Q: How can an antibody grip a site where charged side chains crowd a row of strands, right beside a greasy patch running onto a helix? The target is a bacterial Knr4/Smi1-like domain-containing protein.

Target sequence: MSQRPKAVLLFQRRREFDDGAIMEMKIWQVPEPVPPTNHGFKYSLFYGSGGERLIGYDNERGKGDHKHLSDGEVPYVFTTIERSIADFLDDVSFARGES

Starting antibody Fv: VH: EVQLVESGGGLVQPGGSLRLSCAASGFTLLGSLMNWVRQAPGKGLEWVGEIENLAGRTTTHYAESVKGRFTISRDDSKNSLYLQMNSLKTEDTAVYYCARIFYFVLELSTEDEYKGPWGQGTTVTVSS VL: DIVMTQTPLSLSVTPGQPASISCKSSQSLKDIFNVDELNWVLQKPGQSPQRLIYEYSNDQSGVPDRFSGSGSGTDFTLKISRVEAEDVGVYYCMQEYNDITFGQGTKLEIK

Co-folded model of the target and the binder:
Amino acid sequence: MSQRPKAVLLFQRRREFDDGAIMEMKIWQVPEPVPPTNHGFKYSLFYGSGGERLIGYDNERGKGDHKHLSDGEVPYVFTTIERSIADFLDDVSFARGES
Amino acid sequence: EVQLVESGGGLVQPGGSLRLSCAASGFTLLGSLMNWVRQAPGKGLEWVGEIENLAGRTTTHYAESVKGRFTISRDDSKNSLYLQMNSLKTEDTAVYYCARIFYFVLELSTEDEYKGPWGQGTTVTVSS
Amino acid sequence: DIVMTQTPLSLSVTPGQPASISCKSSQSLKDIFNVDELNWVLQKPGQSPQRLIYEYSNDQSGVPDRFSGSGSGTDFTLKISRVEAEDVGVYYCMQEYNDITFGQGTKLEIK
């Protein structure tokens, strides 16, 4: 049996809004940093509608910490899980006109 | 030890109001996803609604059967959750439980830390 | 709203024999991460409901290893490899994909 440390799901939340938009968030604690980052988390925070991603925060696929907005993707400065959730929710609220 | 204790149940007439309380100990309600679930006599479980505080935001969500009549709130200073029930109907007769759904799951955590407790329940009877 | 349908609604089992409970959702419970948002809850006689199975890595969780969950998408199964007297109660499947809904419950009894 393998003794390799495994990723642990730390946070999971899914919500479907009345207009059919979807928000899905997952955060994992990983045994090794996801290159090129040096922190111990893997995450994907998603907001979208009609099968299209409108806002995304992730550190997958070798791109480091970044976020996706309607006009492209930009680097994101990761500090804490809680800050990343707050930043993402701010972007969702703004996109929904709920700020 | 993580514990939830419901109170405030009783007998009420149709159209009446009642407020249920849920006292939490062993963990802080702040940052938790809390739920009310009910069970009518001889029936299964029915979700009533949720209150979530996430990143400084408080949101609530309700089952269609209670939307507009029930309100979930919390008082962080008392580490307590509330269910305000208005315009009660006979079909609201049930045992009401509060329950925690974990946001965070840690493989290295003990069962008690990420296994959300359910309270013992409080009985609401709506009858003429 | 997502409807959860359990079968059977009642199950009477000889101690030591296996049991199987089916749960079907009205739509897929698979999220964009390919994870099924389905859990099981047990309510023992005279007690409050309690979460039964969370993940296989919870060997120390107080859930015996004779319990296992399987399935994907819309069809899910809870299996008990060897039923014991302490397993008596009502078993609910619970979806967390959109809000929360429960199946009708399956009452497990020893015959």

A: It has to cover nonpolar surface while offering partners to the charges it shields from water. At the start, the heavy chain covers target L10, F11, I85 and L89, while the light chain meets R14, E24 and K26. All structures and effects of swaps here are computed, not measured. Numbering runs sequentially along each chain, with binder residues marked heavy or light and all others belonging to the target.

Q: What does heavy E52->W + light E37->S + light Y97->Q do?

A: This mutant is a poorer predicted binder. In the parent sequence, heavy E52 pairs with R13, light E37 with K26, and light Y97 hydrogen-bonds to R14. Changing the partners of three basic residues may be too much, but the mutant cannot be placed reliably, so its contacts are unknown.

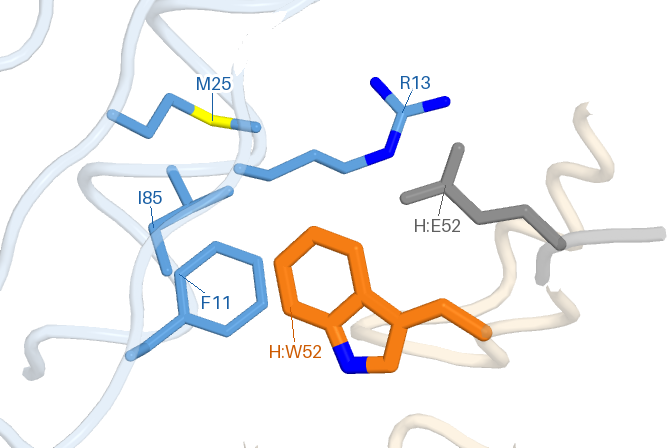
Heavy E52->W, with the old side chain gray, the new one orange, and target F11, R13, M25 and I85 blue. In every panel, a dashed line is a polar contact in that particular model; only those that persist from model to model count as bonds in the text.

Q: And heavy R57->A + heavy V105->T + light Y56->H + light N98->P?

A: That is predicted to be very damaging. Heavy R57 lies against L89 and forms a salt bridge with D90, which alanine cannot do. The other three have little or no target contact, though proline could distort its loop. Without a dependable pose, the cause stays open.

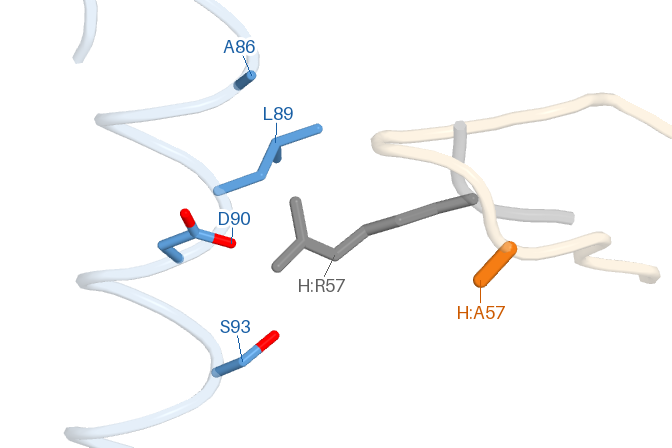
Heavy R57->A, laid onto the earlier design's pose, with target A86, L89, D90 and S93.

Q: What about light I32->R + light F33->H?

A: The modelled interaction gets much stronger, and this becomes the parent sequence. In CDR-L1, light R32 keeps isoleucine's backbone hydrogen bond to E24 and its packing against E24 and F46. Light H33 stays against K26 but trades E24, M25 and S44 for contact with W28 and a hydrogen bond to E60. A polar ring plausibly suits these charged surroundings, though either swap could drive the gain. Heavy H61 also gains a hydrogen bond to R15.

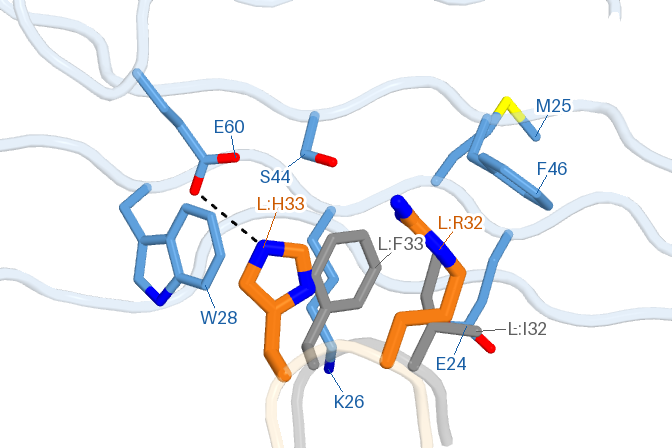
Light F33->H and light I32->R among target E24, K26, W28, F46 and E60.

Q: How does light R32->K + light V35->Q + light Y97->N fare?

A: It is a far poorer predicted binder, with no trustworthy placement. Light V35 only grazes K26, whereas light R32 and light Y97 have substantial contacts. Lysine preserves arginine's charge but not its shape, and asparagine lacks the ring that lies against R14. Either could matter.

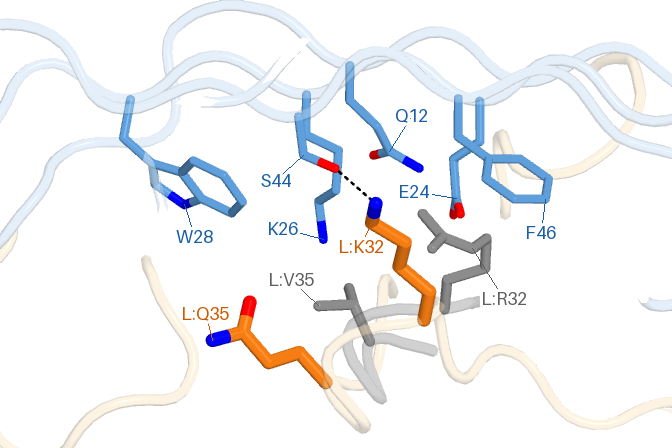
Light R32->K and light V35->Q near target Q12, E24, K26 and F46.

Q: What happens with light R32->G + light Y97->F?

A: The pair is expected to hurt. Glycine retains the backbone bond to E24 but loses the packing against E24 and F46. Phenylalanine still rests on R14 but lacks the hydroxyl for tyrosine's side-chain hydrogen bond. The bond from heavy H61 to R15 also goes.

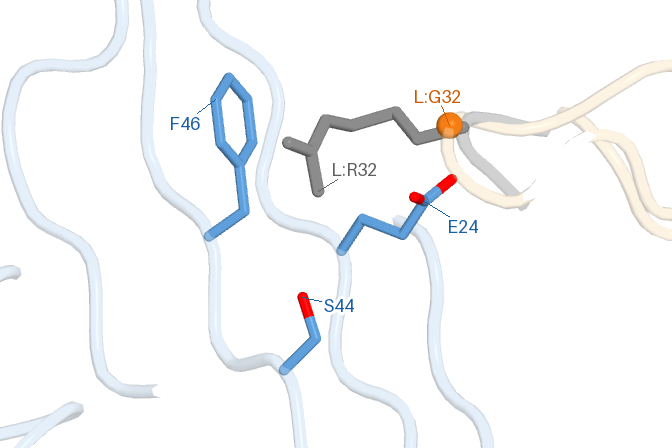
Light R32->G beside target E24, S44 and F46.

Q: And heavy F102->Y + light R32->T?

A: The modelled interaction gets weaker. Threonine preserves arginine's contacts and adds a hydrogen bond to E24, but heavy Y102 leaves Q12. The binder shifts, gaining CDR-H3 contacts while heavy L33 loses R13. These mixed changes offer no clear explanation.

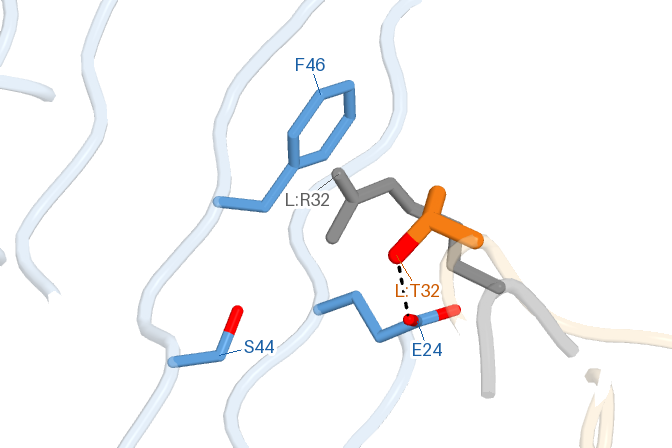
Light R32->T beside target E24, S44 and F46.

Q: What of heavy F102->Y + heavy F104->A + light H33->F + light N34->G?

A: They are expected to hurt badly. Heavy Y102 again leaves Q12, heavy A104 no longer covers F11, and light F33 cannot hydrogen-bond to E60. Light position 34 has no lasting contact either way, but light E37 loses its salt bridge to K26. Both nonpolar and polar losses probably contribute.

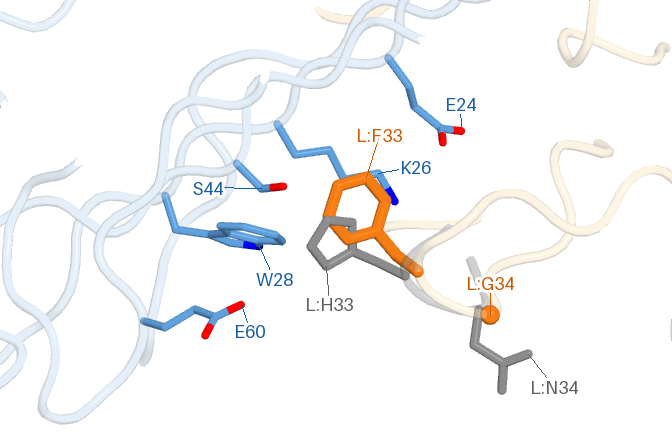
Light H33->F and light N34->G with target E24, K26, W28, S44 and E60.

Q: How about heavy E50->S + light E37->L + light Y97->Q?

A: This is predicted to be tolerated, with no real change, so the parent sequence stays. Heavy position 50 loses its salt bridge to R13. Light L37 still touches Q12 but gives up the polar bonds to Q12 and K26, and light Q97 keeps the packing and backbone bond at R14. The lost bonds may be dispensable, or an accompanying shift in pose may compensate.

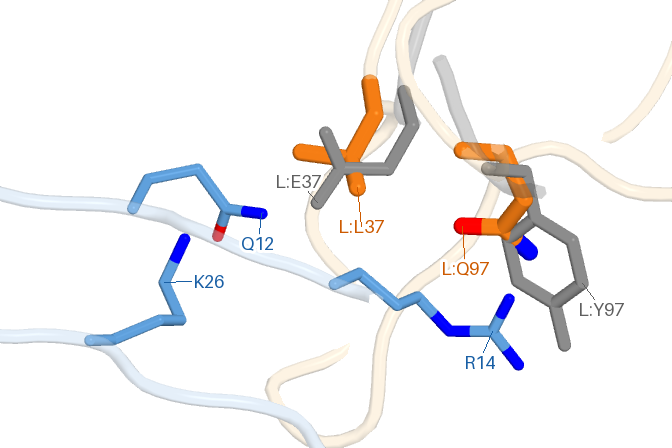
Light E37->L and light Y97->Q with target Q12, R14 and K26.

Q: What follows from light D31->Q + light E37->H + light N98->R?

A: Predicted binding becomes much weaker. Both acids that pair with K26 are removed, and so is the asparagine that bonds to the backbone of E16. Leaving K26 without a countercharge is a plausible cause, although no reliable pose is available to check.

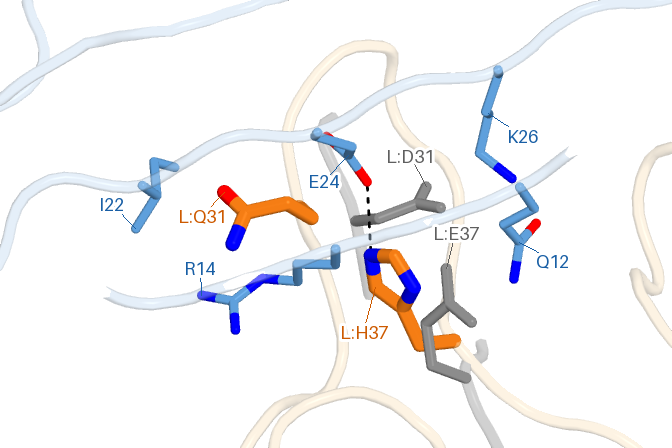
Light E37->H and light D31->Q near target Q12, R14, E24 and K26.

Q: And heavy E50->R + heavy L108->N + light Y97->M?

A: This mutant is a much poorer predicted binder. The salt bridge from heavy E50 to R13 disappears, the binder moves, and heavy H61 loses R15. Heavy N108 gives up only a glancing contact, while light M97 holds R14 much as glutamine does. Since serine at heavy position 50 is tolerated in another mutant, repulsion between the new arginine and R13 is a reasonable suspect.

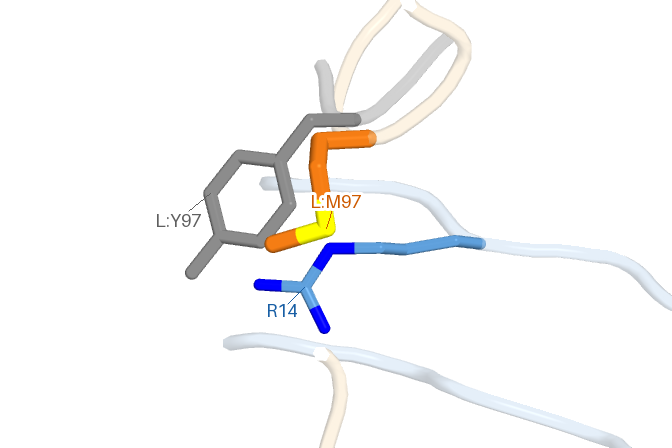
Light Y97->M beside target R14.

Q: What does heavy L33->F + light V35->D + light N58->Y + light N98->K do?

A: It is predicted to be advantageous and becomes the parent sequence. Heavy F33 reaches F11 as well as R13, and light Y58 finds L9. Light D35 forms a salt bridge with K26, while light K98 replaces a bond to the backbone of E16 with packing and a salt bridge. Matched charges and broader aromatic contact seem to outweigh losing the bond from heavy H61 to R15, but no swap earns individual credit.

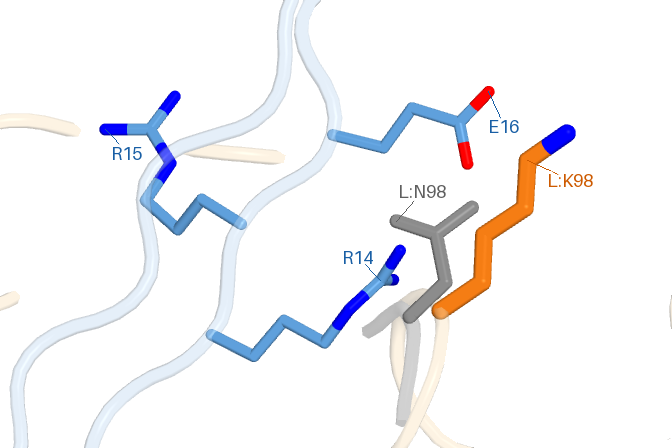
Light N98->K with target R14, R15 and E16.

Q: What about heavy Y103->F + light Q60->D?

A: The modelled interaction is essentially unchanged, and the pair is not kept. Either ring at heavy position 103 merely brushes L10, and light position 60 makes no persistent contact, so there seems little to gain or lose.

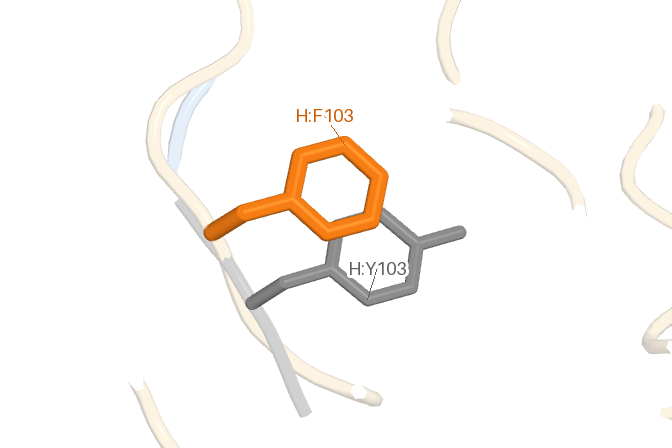
Heavy Y103->F, with no target residue close enough to draw.

Q: And heavy Y103->F + heavy T110->S + light E37->L?

A: This is a better predicted binder and the new parent sequence. Light E37 has by now lost its pairing with K26, which light D31 and light D35 serve. Leucine gives up a hydrogen bond to Q12 but lies against both Q12 and R14, perhaps suiting their nonpolar stems. Heavy F103 only skims L10 and F11, and heavy S110 has no regular partner. The contacts point toward leucine, but its effect is not isolated.

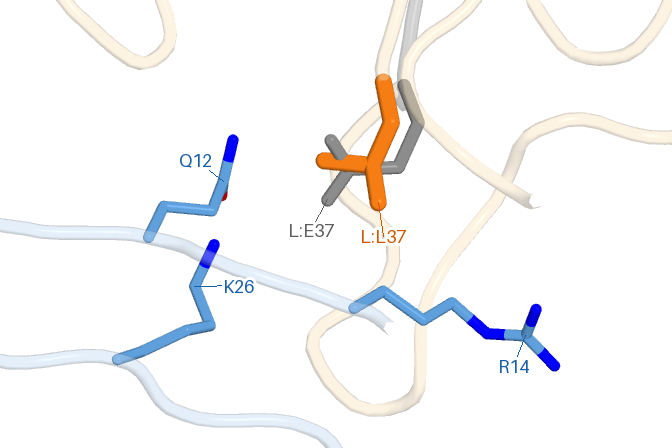
Light E37->L with target Q12, R14 and K26.

Q: How does heavy R57->G + heavy F103->P + heavy L106->Y + light L37->D fare?

A: It is predicted to be damaging. Heavy Y106 adds contacts with I81 and E82, but heavy G57 abandons L89 and D90, and light D37 exchanges packing for a hydrogen bond to Q12. The pose changes, and heavy V105 loses its backbone bond to L10, possibly because the nearby proline reshapes CDR-H3. New contacts elsewhere apparently fail to compensate.

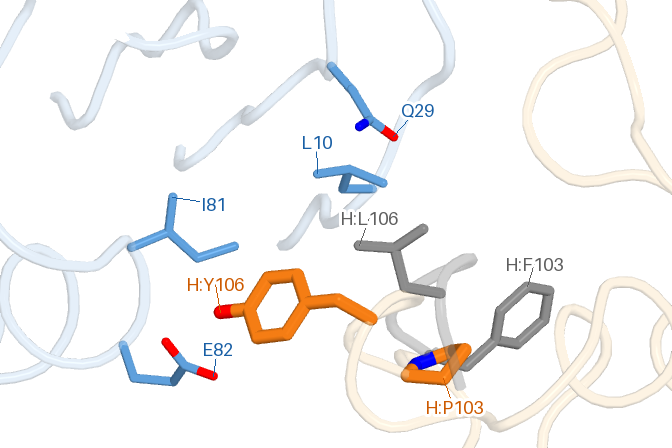
Heavy L106->Y and heavy F103->P with target L10, Q29, I81 and E82.

Q: What happens with heavy F104->A + light H33->K + light S57->D?

A: The modelled interaction weakens. In this parent sequence, heavy F104 nestles among F11, I27, I81 and I85, whereas alanine contacts only L10. Light K33 bonds to S44 and pairs with E60 but loses histidine's packing against K26 and W28, and light D57 scarcely reaches K6. The binder shifts and sheds helix contacts, plausibly because the hydrophobic cluster has lost its ring.

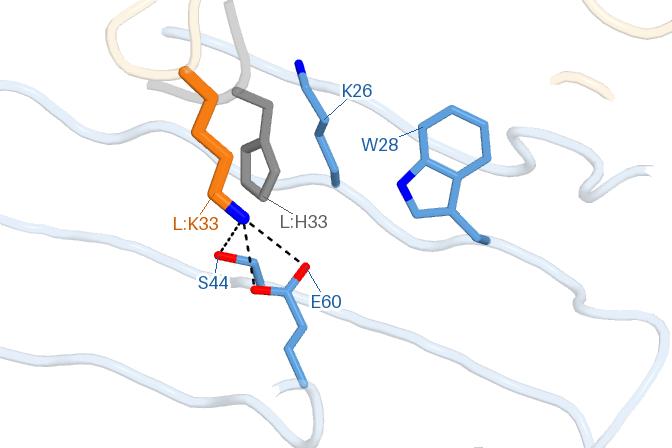
Light H33->K among target K26, W28, S44 and E60.

Q: And light D31->Q + light R32->F?

A: These are expected to hurt severely. Glutamine removes an unfavorable charge near E24, but also a salt bridge to K26. Phenylalanine keeps the backbone bond to E24 without arginine's packing, and neighboring light H33 loses W28 and E60. This suggests that these CDR-L1 residues work as a unit.

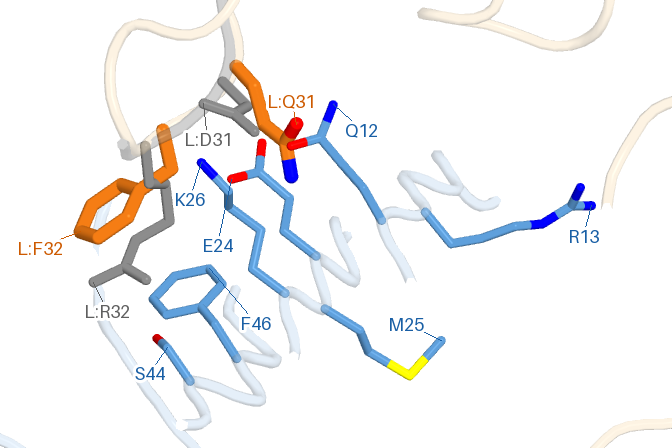
Light D31->Q and light R32->F near target Q12, E24, K26 and F46.

Q: Which design comes out best overall?

A: It carries heavy L33->F + Y103->F + T110->S and light I32->R + F33->H + V35->D + E37->L + N58->Y + N98->K. It is a far better predicted binder than the start, with a confidently modelled interface.

Final sequence: VH: EVQLVESGGGLVQPGGSLRLSCAASGFTLLGSFMNWVRQAPGKGLEWVGEIENLAGRTTTHYAESVKGRFTISRDDSKNSLYLQMNSLKTEDTAVYYCARIFFFVLELSSEDEYKGPWGQGTTVTVSS VL: DIVMTQTPLSLSVTPGQPASISCKSSQSLKDRHNDDLLNWVLQKPGQSPQRLIYEYSYDQSGVPDRFSGSGSGTDFTLKISRVEAEDVGVYYCMQEYKDITFGQGTKLEIK

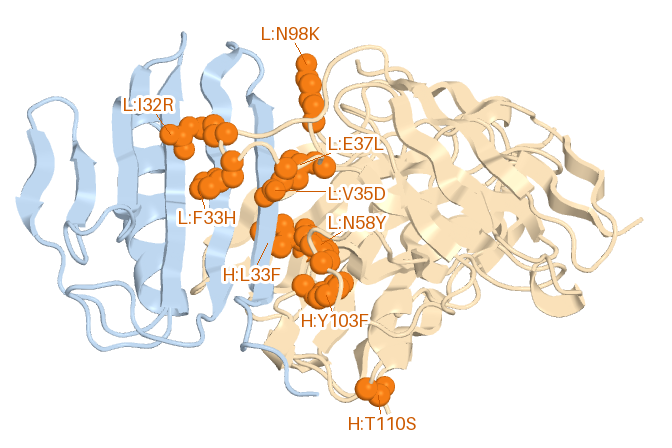
The whole final complex, with the target pale blue, the binder pale orange and side chains that differ from the start as orange spheres.

Q: So what does this target want from a binder?

A: From the heavy chain, the predictions favor nonpolar coverage: a ring at heavy 104 among F11, I27, I81 and I85, another at heavy 33 against F11, and leucine at heavy 54 on the helix. Heavy V105 and heavy L106 hold L10, while heavy R57 and heavy E50 offer opposite charges to D90 and R13.

From the light chain, they favor acids at light 31 and 35 around K26, arginine at light 32 across E24 and F46, and histidine at light 33 for both W28 and E60. Leucine suits light 37 when K26 has other partners, with light Y97 against R14 and light K98 against E16.

They disfavor shrinking heavy R57 or heavy F104, placing a positive charge at heavy 50, stripping K26 of its acidic partners, or disturbing light 31 to 33. Because every mutant combines swaps, each of these preferences remains an inference.